Researcher: The binder covers a helical face and neighbouring loops of a bacterial DUF309 domain-containing protein.

The target is MSAKRLFPDKKFPHYTFVPGKNIHPEKDGGHMEGQVELNPPPMDPKKFWESETFLYALDLYNYGYYWEGHVWLEALWHAAHKEGLMGDFLKGLIKLCAAGVKAKTGQADPVKGHAKRARELFIKVGSQIHDQHFAGFSLLNLASQAEDISENAATYAQDAPIEGAIFPLPLYPQSRV

The starting minibinder is SLAQEIYDTIRELNRPGDQALDNALFDAHHAVDAVQDRPGDPEAVAALRRAIEELSKYSKDPRVRQLVRLLRQLLAQQ

Folding the sequences together gives this model.
């Protein structure tokens, strides 16, 4: 079951990059050929729905565009100066994307390692927040989701298709009030 | 910084690089992230060492040789 698009106005690339299996997006003929460098504004976790970059990155993850998701999340991470709760939260999501890339390459050990680090980051962020919610997510639920990926890395890396989502749970933020 | 030089070099290699090099470049990028995140951590250092070994297979390319040199400098700081 595919998650509902969060930012449906922006089309997906015509393929998702899997290193070693198809063309790198920045090469001639790649889907990012000639693309201007991403420079999004910093996001506000209490107004996450206002970040088109954030919403699109979540759509990319939810549809199995893991490499592209990490590129868009890294742009936000850079805009946050890689610091603070936002820096750690975004790094956790970037690690989930990296796990997805490695699952599609068939390499279970990196899937486990990236997801384990993502879990640690979500716990770290959650421990610093009274209600353990950030940018529309329960950090405890994110940590549990990352743990599932880590604990089942071999399964997810087994015969993974190039197209489509591999990890069963989407990243779907919720407004609280 | 040394990490930023490494990231820039990887980005420059992505465009002209052989498809076979793409996985090694991806792994190198994330190995650098890991040692930046957790300096001296044994798993992060091991990932960096493996990335260097994989990239060394492509040493005919002078830009790969430069990348390996930078990565070894980073490893020496660990």
């Amino acid at each position: 079951m595919s998650a509902k698009r969060l930012f449906p106005d922006k089309k997906f690339p015509h393929y998702t990059f899997v290193p070693g299996k198809n063309i790198h997006p920045e090469k001639d003929g790649g889907h990012m050929e000639g693309q201007v460098e991403l420079n999004p504004p910093p996001m506000d976790p209490k107004k996450f729905w206002e970040s088109e970059t954030f919403l699109y990155a979540l759509d990319l993850y939810n549809y199995g565009y893991y490499w592209e998701g990490h590129v868009w999340l890294e742009a936000l991470w850079h805009a946050a100066h890689k610091e603070g709760l936002m820096g750690d939260f975004l790094k956790g999501l970037i690690k989930l994307c990296a796990a997805g890339v490695k699952a599609k390459t068939g390499q279970a050990d990196p899937v486990k390692g990236h997801a384990k680090r993502a879990r640690e980051l979500f716990i770290k962020v959650g421990s610093q927040i009274h209600d353990q919610h950030f940018a529309g997510f329960s950090l405890l639920n994110l940590a549990s989701q990352a743990e599932d990926i880590s604990e089942n890395a071999a399964t997810y890396a087994q015969d993974a298709p190039i197209e489509g989502a591999i990890f069963p749970l989407p990243l779907y933020p919720q407004s609280r009030v | 910084s040394l990490a930023q030089e490494i990231y820039d070099t990887i980005r420059e290699l992505n465009r002209p690089g052989d498809q076979a090099l793409d996985n090694a470049l991806f792994d190198a990028h994330h190995a650098v992230d890991a040692v930046q995140d957790r300096p001296g951590d044994p798993e992060a250092v091991a990932a960096l060492r493996r990335a260097i070994e994989e990239l060394s297979k492509y040493s005919k390319d002078p830009r790969v040789r430069q990348l390996v040199r930078l990565l070894r400098q980073l490893l020496a700081q660990q």

What is that surface like?

Modeller: It mixes exposed hydrophobic side chains with many charged ones, and the binder's second helix lies across it. All structures and outcomes here are computed, with no measurements behind them.

Researcher: The starting design is the reference. Binder H30, in the second helix, rests against target H114. What happens with H30I?

Modeller: Predicted binding is roughly unchanged. Isoleucine keeps H114 and adds target A98, apparently an even trade. The reference stays.

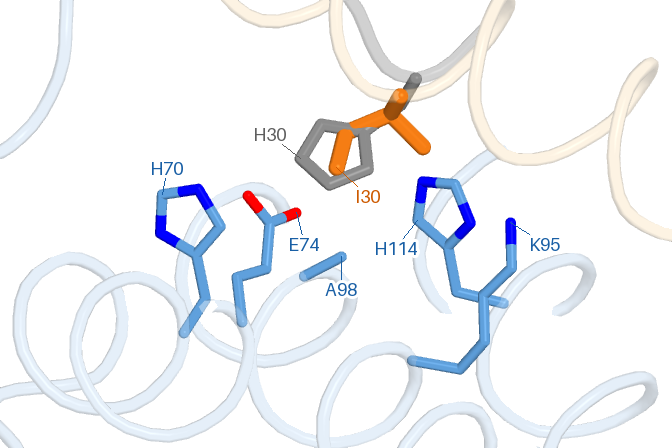
H30I beside target A98 and H114, with the old side chain gray, the new one orange and target residues blue. The close-ups each come from a single predicted structure, whose polar contacts are dashed; the text follows the consensus of the predictions, so the two can differ.

Researcher: Binder F26, a turn earlier, nestles among target P19, W67, A98, V101 and K102. Is F26W likely to reinforce the interaction?

Modeller: No, it likely undermines it badly. The mutant has no credible docked arrangement. The larger indole may not fit this mostly hydrophobic pocket.

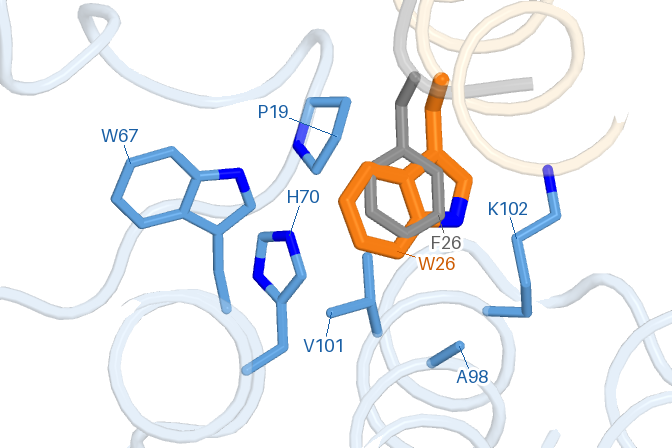
F26W with target P19, W67, A98 and V101.

Researcher: Binder P16, ending the first helix, makes no lasting target contact. Your call on P16H: keep, cut or indifferent?

Modeller: Keep; predicted binding improves greatly, making this the reference. Histidine has no lasting contact either, but binder N14 gains a backbone hydrogen bond to target K27, and binder R15 a salt bridge to target E26. Removing proline's constraint may let the neighbouring backbone settle better.

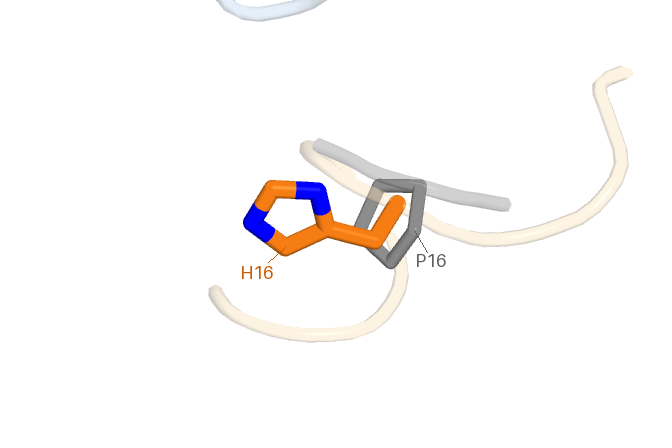
P16H, with no target residue near enough to draw.

Researcher: With H16 in place, binder H30 still meets target H114. What does H30I do now?

Modeller: Again, predicted binding hardly moves. Isoleucine only grazes target H70, E74, K95, A98 and H114, probably too loosely to add anything.

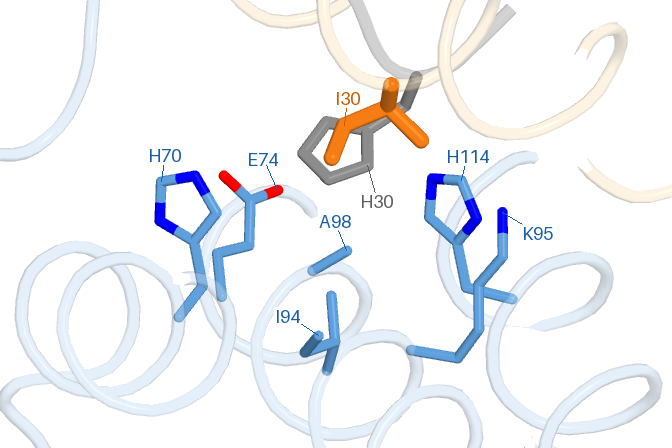
H30I with target H70, E74, K95, A98 and H114.

Researcher: Would F26A, at the binder ring lying between target P19, W67 and V101, strengthen the interaction?

Modeller: No, it is predicted to weaken it sharply. Alanine reaches only P19, and the bond from binder N23 to target K102 and the bridge from binder E43 to target K116 disappear. The ring seems to anchor the helix by filling the pocket.

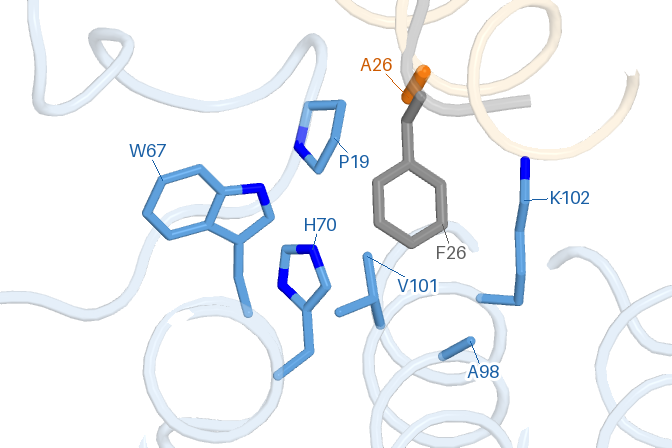
F26A with target P19, W67, V101 and K102.

Researcher: Give me a call on D22G, F26E and D27Q together. Besides F26 in its pocket, binder D22 touches target F17 and P19 and pairs with K27, while binder D27 pairs with target K102.

Modeller: Cut; predicted binding is far worse, with no reliable placement. Burying a carboxylate is costly, glycine destabilizes helices, and the salt-bridging acids are gone. Any of these could contribute.

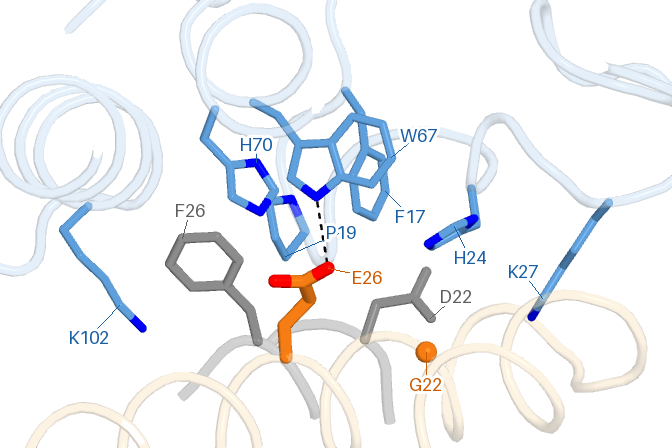
F26E and D22G with target F17, P19, K27 and W67.

Researcher: Binder R11 brushes target E26, binder N14 holds target H24 and K27, and F26 fills the pocket. What happens with R11Q, N14D and F26Y?

Modeller: Modelled binding gets much weaker, and the binder docks differently. Q11 meets target G113, D14 has no stable partner, and Y26 hydrogen-bonds to target E74 beside W77, I94 and K95. The hydroxyl may suit the original pocket poorly, though the other edits cloud that inference.

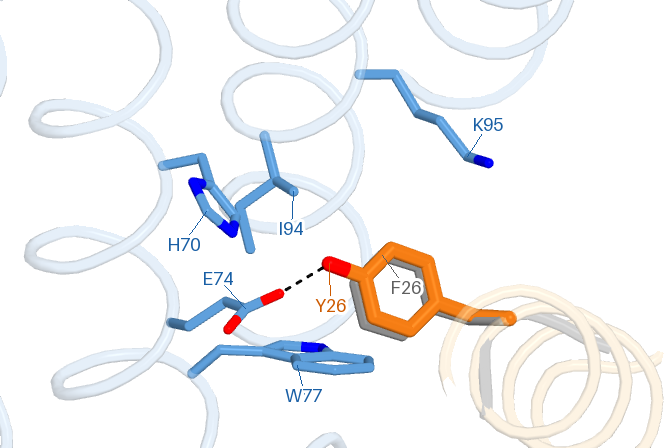
F26Y with target E74, W77, I94 and K95, the old binder overlaid on the new pose.

Researcher: Along the second helix, H30 touches target H114, A34 has no regular partner, and D37 pairs with target K91 and R117. Do H30I, A34D and D37E reinforce the interaction?

Modeller: Yes, likely reinforced, and this mutant becomes the reference. I30 contacts target A98, and D34 bridges to target K91 and K95. E37 keeps its bridges and reaches target L121, despite nearing acidic D88. H30I alone was neutral, so acids matching this basic patch are a plausible explanation, but no edit is shown to be responsible.

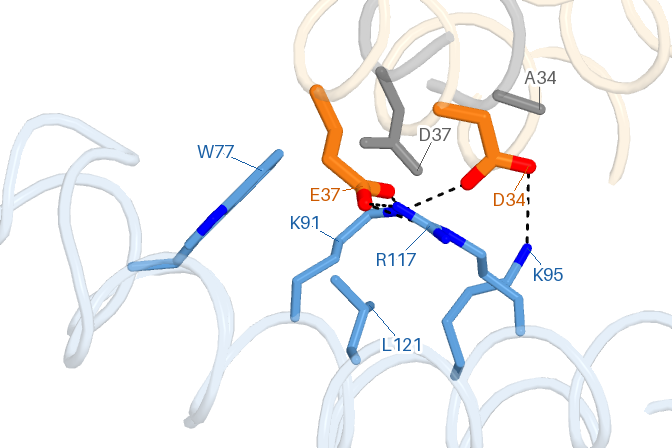
D37E and A34D with target K91, K95, R117 and L121.

Researcher: Binder L13 skims target K27, and binder Q19 skims target G20, K21 and N22. Binder D33 lies on target W77, near the like charge of E74. Keep or cut L13F, Q19F and D33P?

Modeller: Cut; predicted binding worsens. F13's backbone bonds to K27, F19 presses against the same loop, and P33 retains W77. However, binder Q36 loses its hydrogen bond to target K82, and E37 loses L121. A mid-helix proline may distort that stretch, though it isn't tested alone.

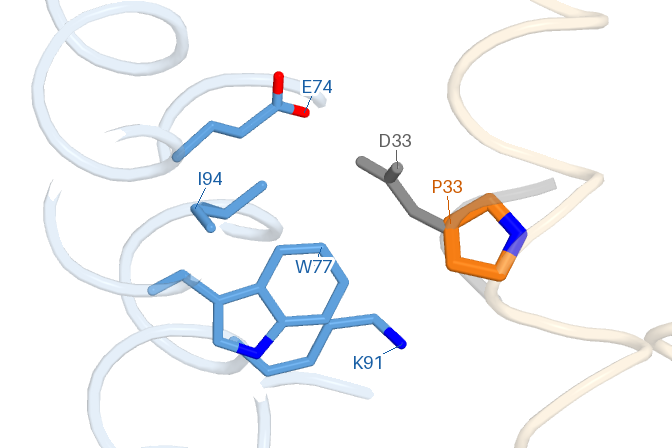
D33P with target E74, W77, K91 and I94.

Researcher: Binder N14 bonds to target H24 and K27, I30 touches A98, and D34 pairs with K91 and K95. What if we go with N14L, I30Y and D34W?

Modeller: Predicted binding drops steeply. L14 still touches H24 but loses its hydrogen bonds, Y30 meets A98 and H114, and W34 finds no lasting partner. Added bulk apparently cannot replace the polar pairings, though the edits' shares are unknown.

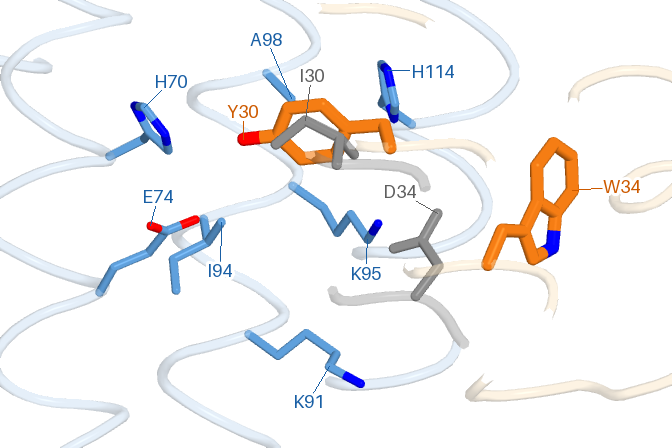
I30Y and D34W with target K91, K95, A98 and H114.

Researcher: Binder G17, in the loop after the first helix, hydrogen-bonds through its backbone to target K27. Does G17A strengthen things?

Modeller: No, the interaction is likely left as is. Alanine keeps that bond, which needs no particular side chain. Binder N14 loses its K27 bond while Q19 and N23 gain bonds to the target backbone, perhaps balancing out.

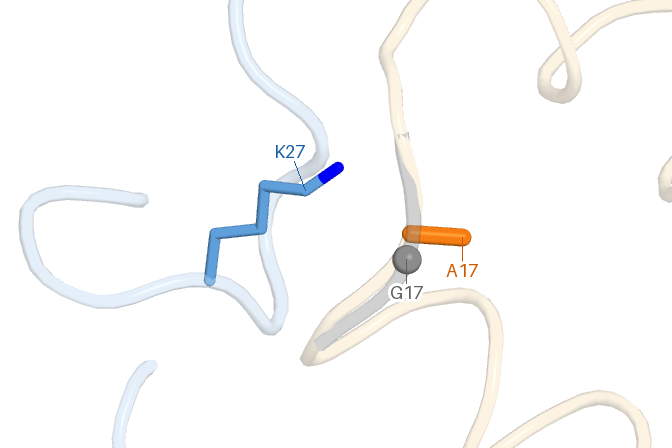
G17A with target K27.

Researcher: Binder N23, early in the second helix, hydrogen-bonds to target K102 and Q107. Your call on N23L?

Modeller: Indifferent; predicted binding is flat. Leucine gives up those bonds and leans on target P19. Hydrophobic contact may compensate, as may the bridges that appear from binder R15 and R38 to target E26 and E120.

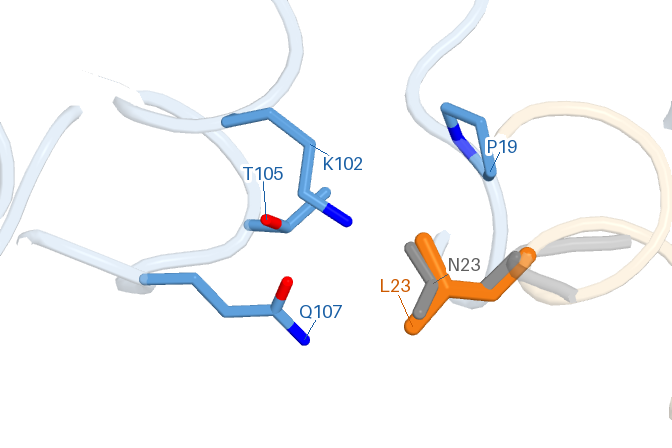
N23L with target P19, K102 and Q107.

Researcher: Binder D33 sits by target W77 and E74, Q36 bonds to target K82, and P42, in the third helix, has no steady contact. What happens with D33Q, Q36A and P42A?

Modeller: Very little, in the prediction. Q33 keeps W77 and replaces charge repulsion with a hydrogen bond to E74. Neither alanine holds the target, and binder E37 loses its K91 bridge. Gains and losses may cancel.

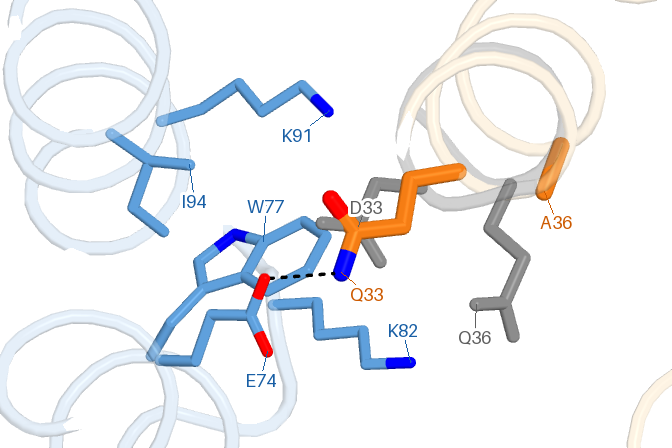
D33Q and Q36A with target E74, W77 and K82.

Researcher: Binder R15 touches target E26, D22 lies against F17, P19 and H24, and E37 pairs with K91 and R117. Would R15F, D22A and E37K reinforce the interaction?

Modeller: No, they likely undermine it. F15 keeps E26 and adds a backbone bond to K27, while A22 retains only P19. K37 turns toward target W77 and K82 and pairs with D88. Positive charge may suit the basic patch poorly, but the lost packing at position 22 could also matter.

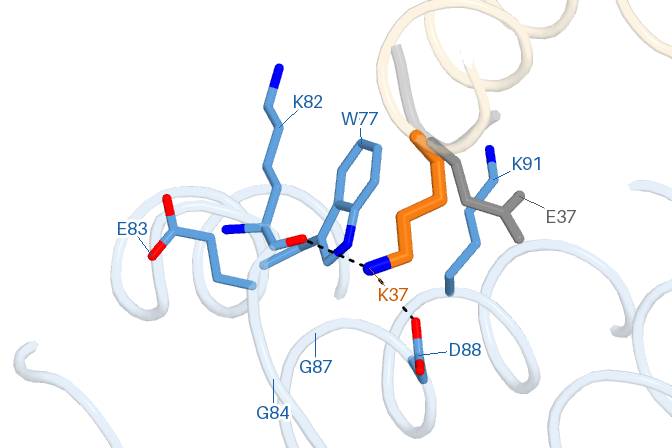
E37K with target W77, K82, D88 and K91.

Researcher: And E37I alone, at the binder glutamate bridging target K91 and R117: keep, cut or indifferent?

Modeller: Indifferent; modelled binding is about level. Isoleucine rests against target W77 and K91, while binder D33 picks up a K91 bridge. The charge at position 37 therefore seems replaceable.

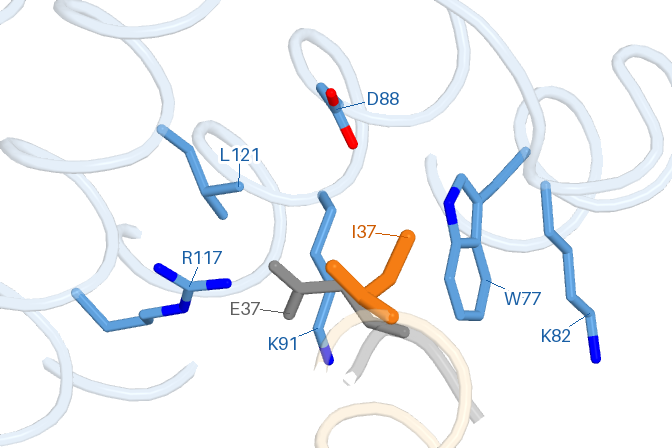
E37I with target W77, K91 and R117.

Researcher: Which design comes out best overall?

Modeller: The reference carrying P16H, H30I, A34D and D37E. Its interface is confidently modelled, and predicted binding is far better than at the start.

Its sequence is SLAQEIYDTIRELNRHGDQALDNALFDAHIAVDDVQERPGDPEAVAALRRAIEELSKYSKDPRVRQLVRLLRQLLAQQ

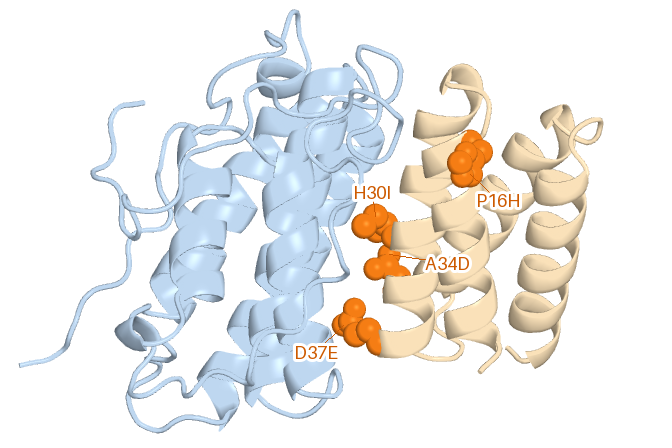
The final complex, with the target pale blue, the binder pale orange and changed side chains as orange spheres.

Researcher: So what does this target want from a binder?

Modeller: Above all, the predictions favor phenylalanine at binder position 26, in the pocket around target P19, W67, A98 and V101. They favor histidine over proline at 16, with N14 and the nearby backbone engaging target H24 and K27. They also favor acids facing the target's lysines, D27 toward K102 and D34 toward K91 and K95, although neither is tested alone. Position 37 accepts glutamate or isoleucine, 30 histidine or isoleucine, 23 asparagine or leucine, and 17 glycine or alanine.

They argue against shrinking or enlarging F26. More tentatively, since these came in combinations, they discourage polar groups at 26, proline at 33, lysine at 37, trimming D22, and hydrophobic replacements for N14 and D34.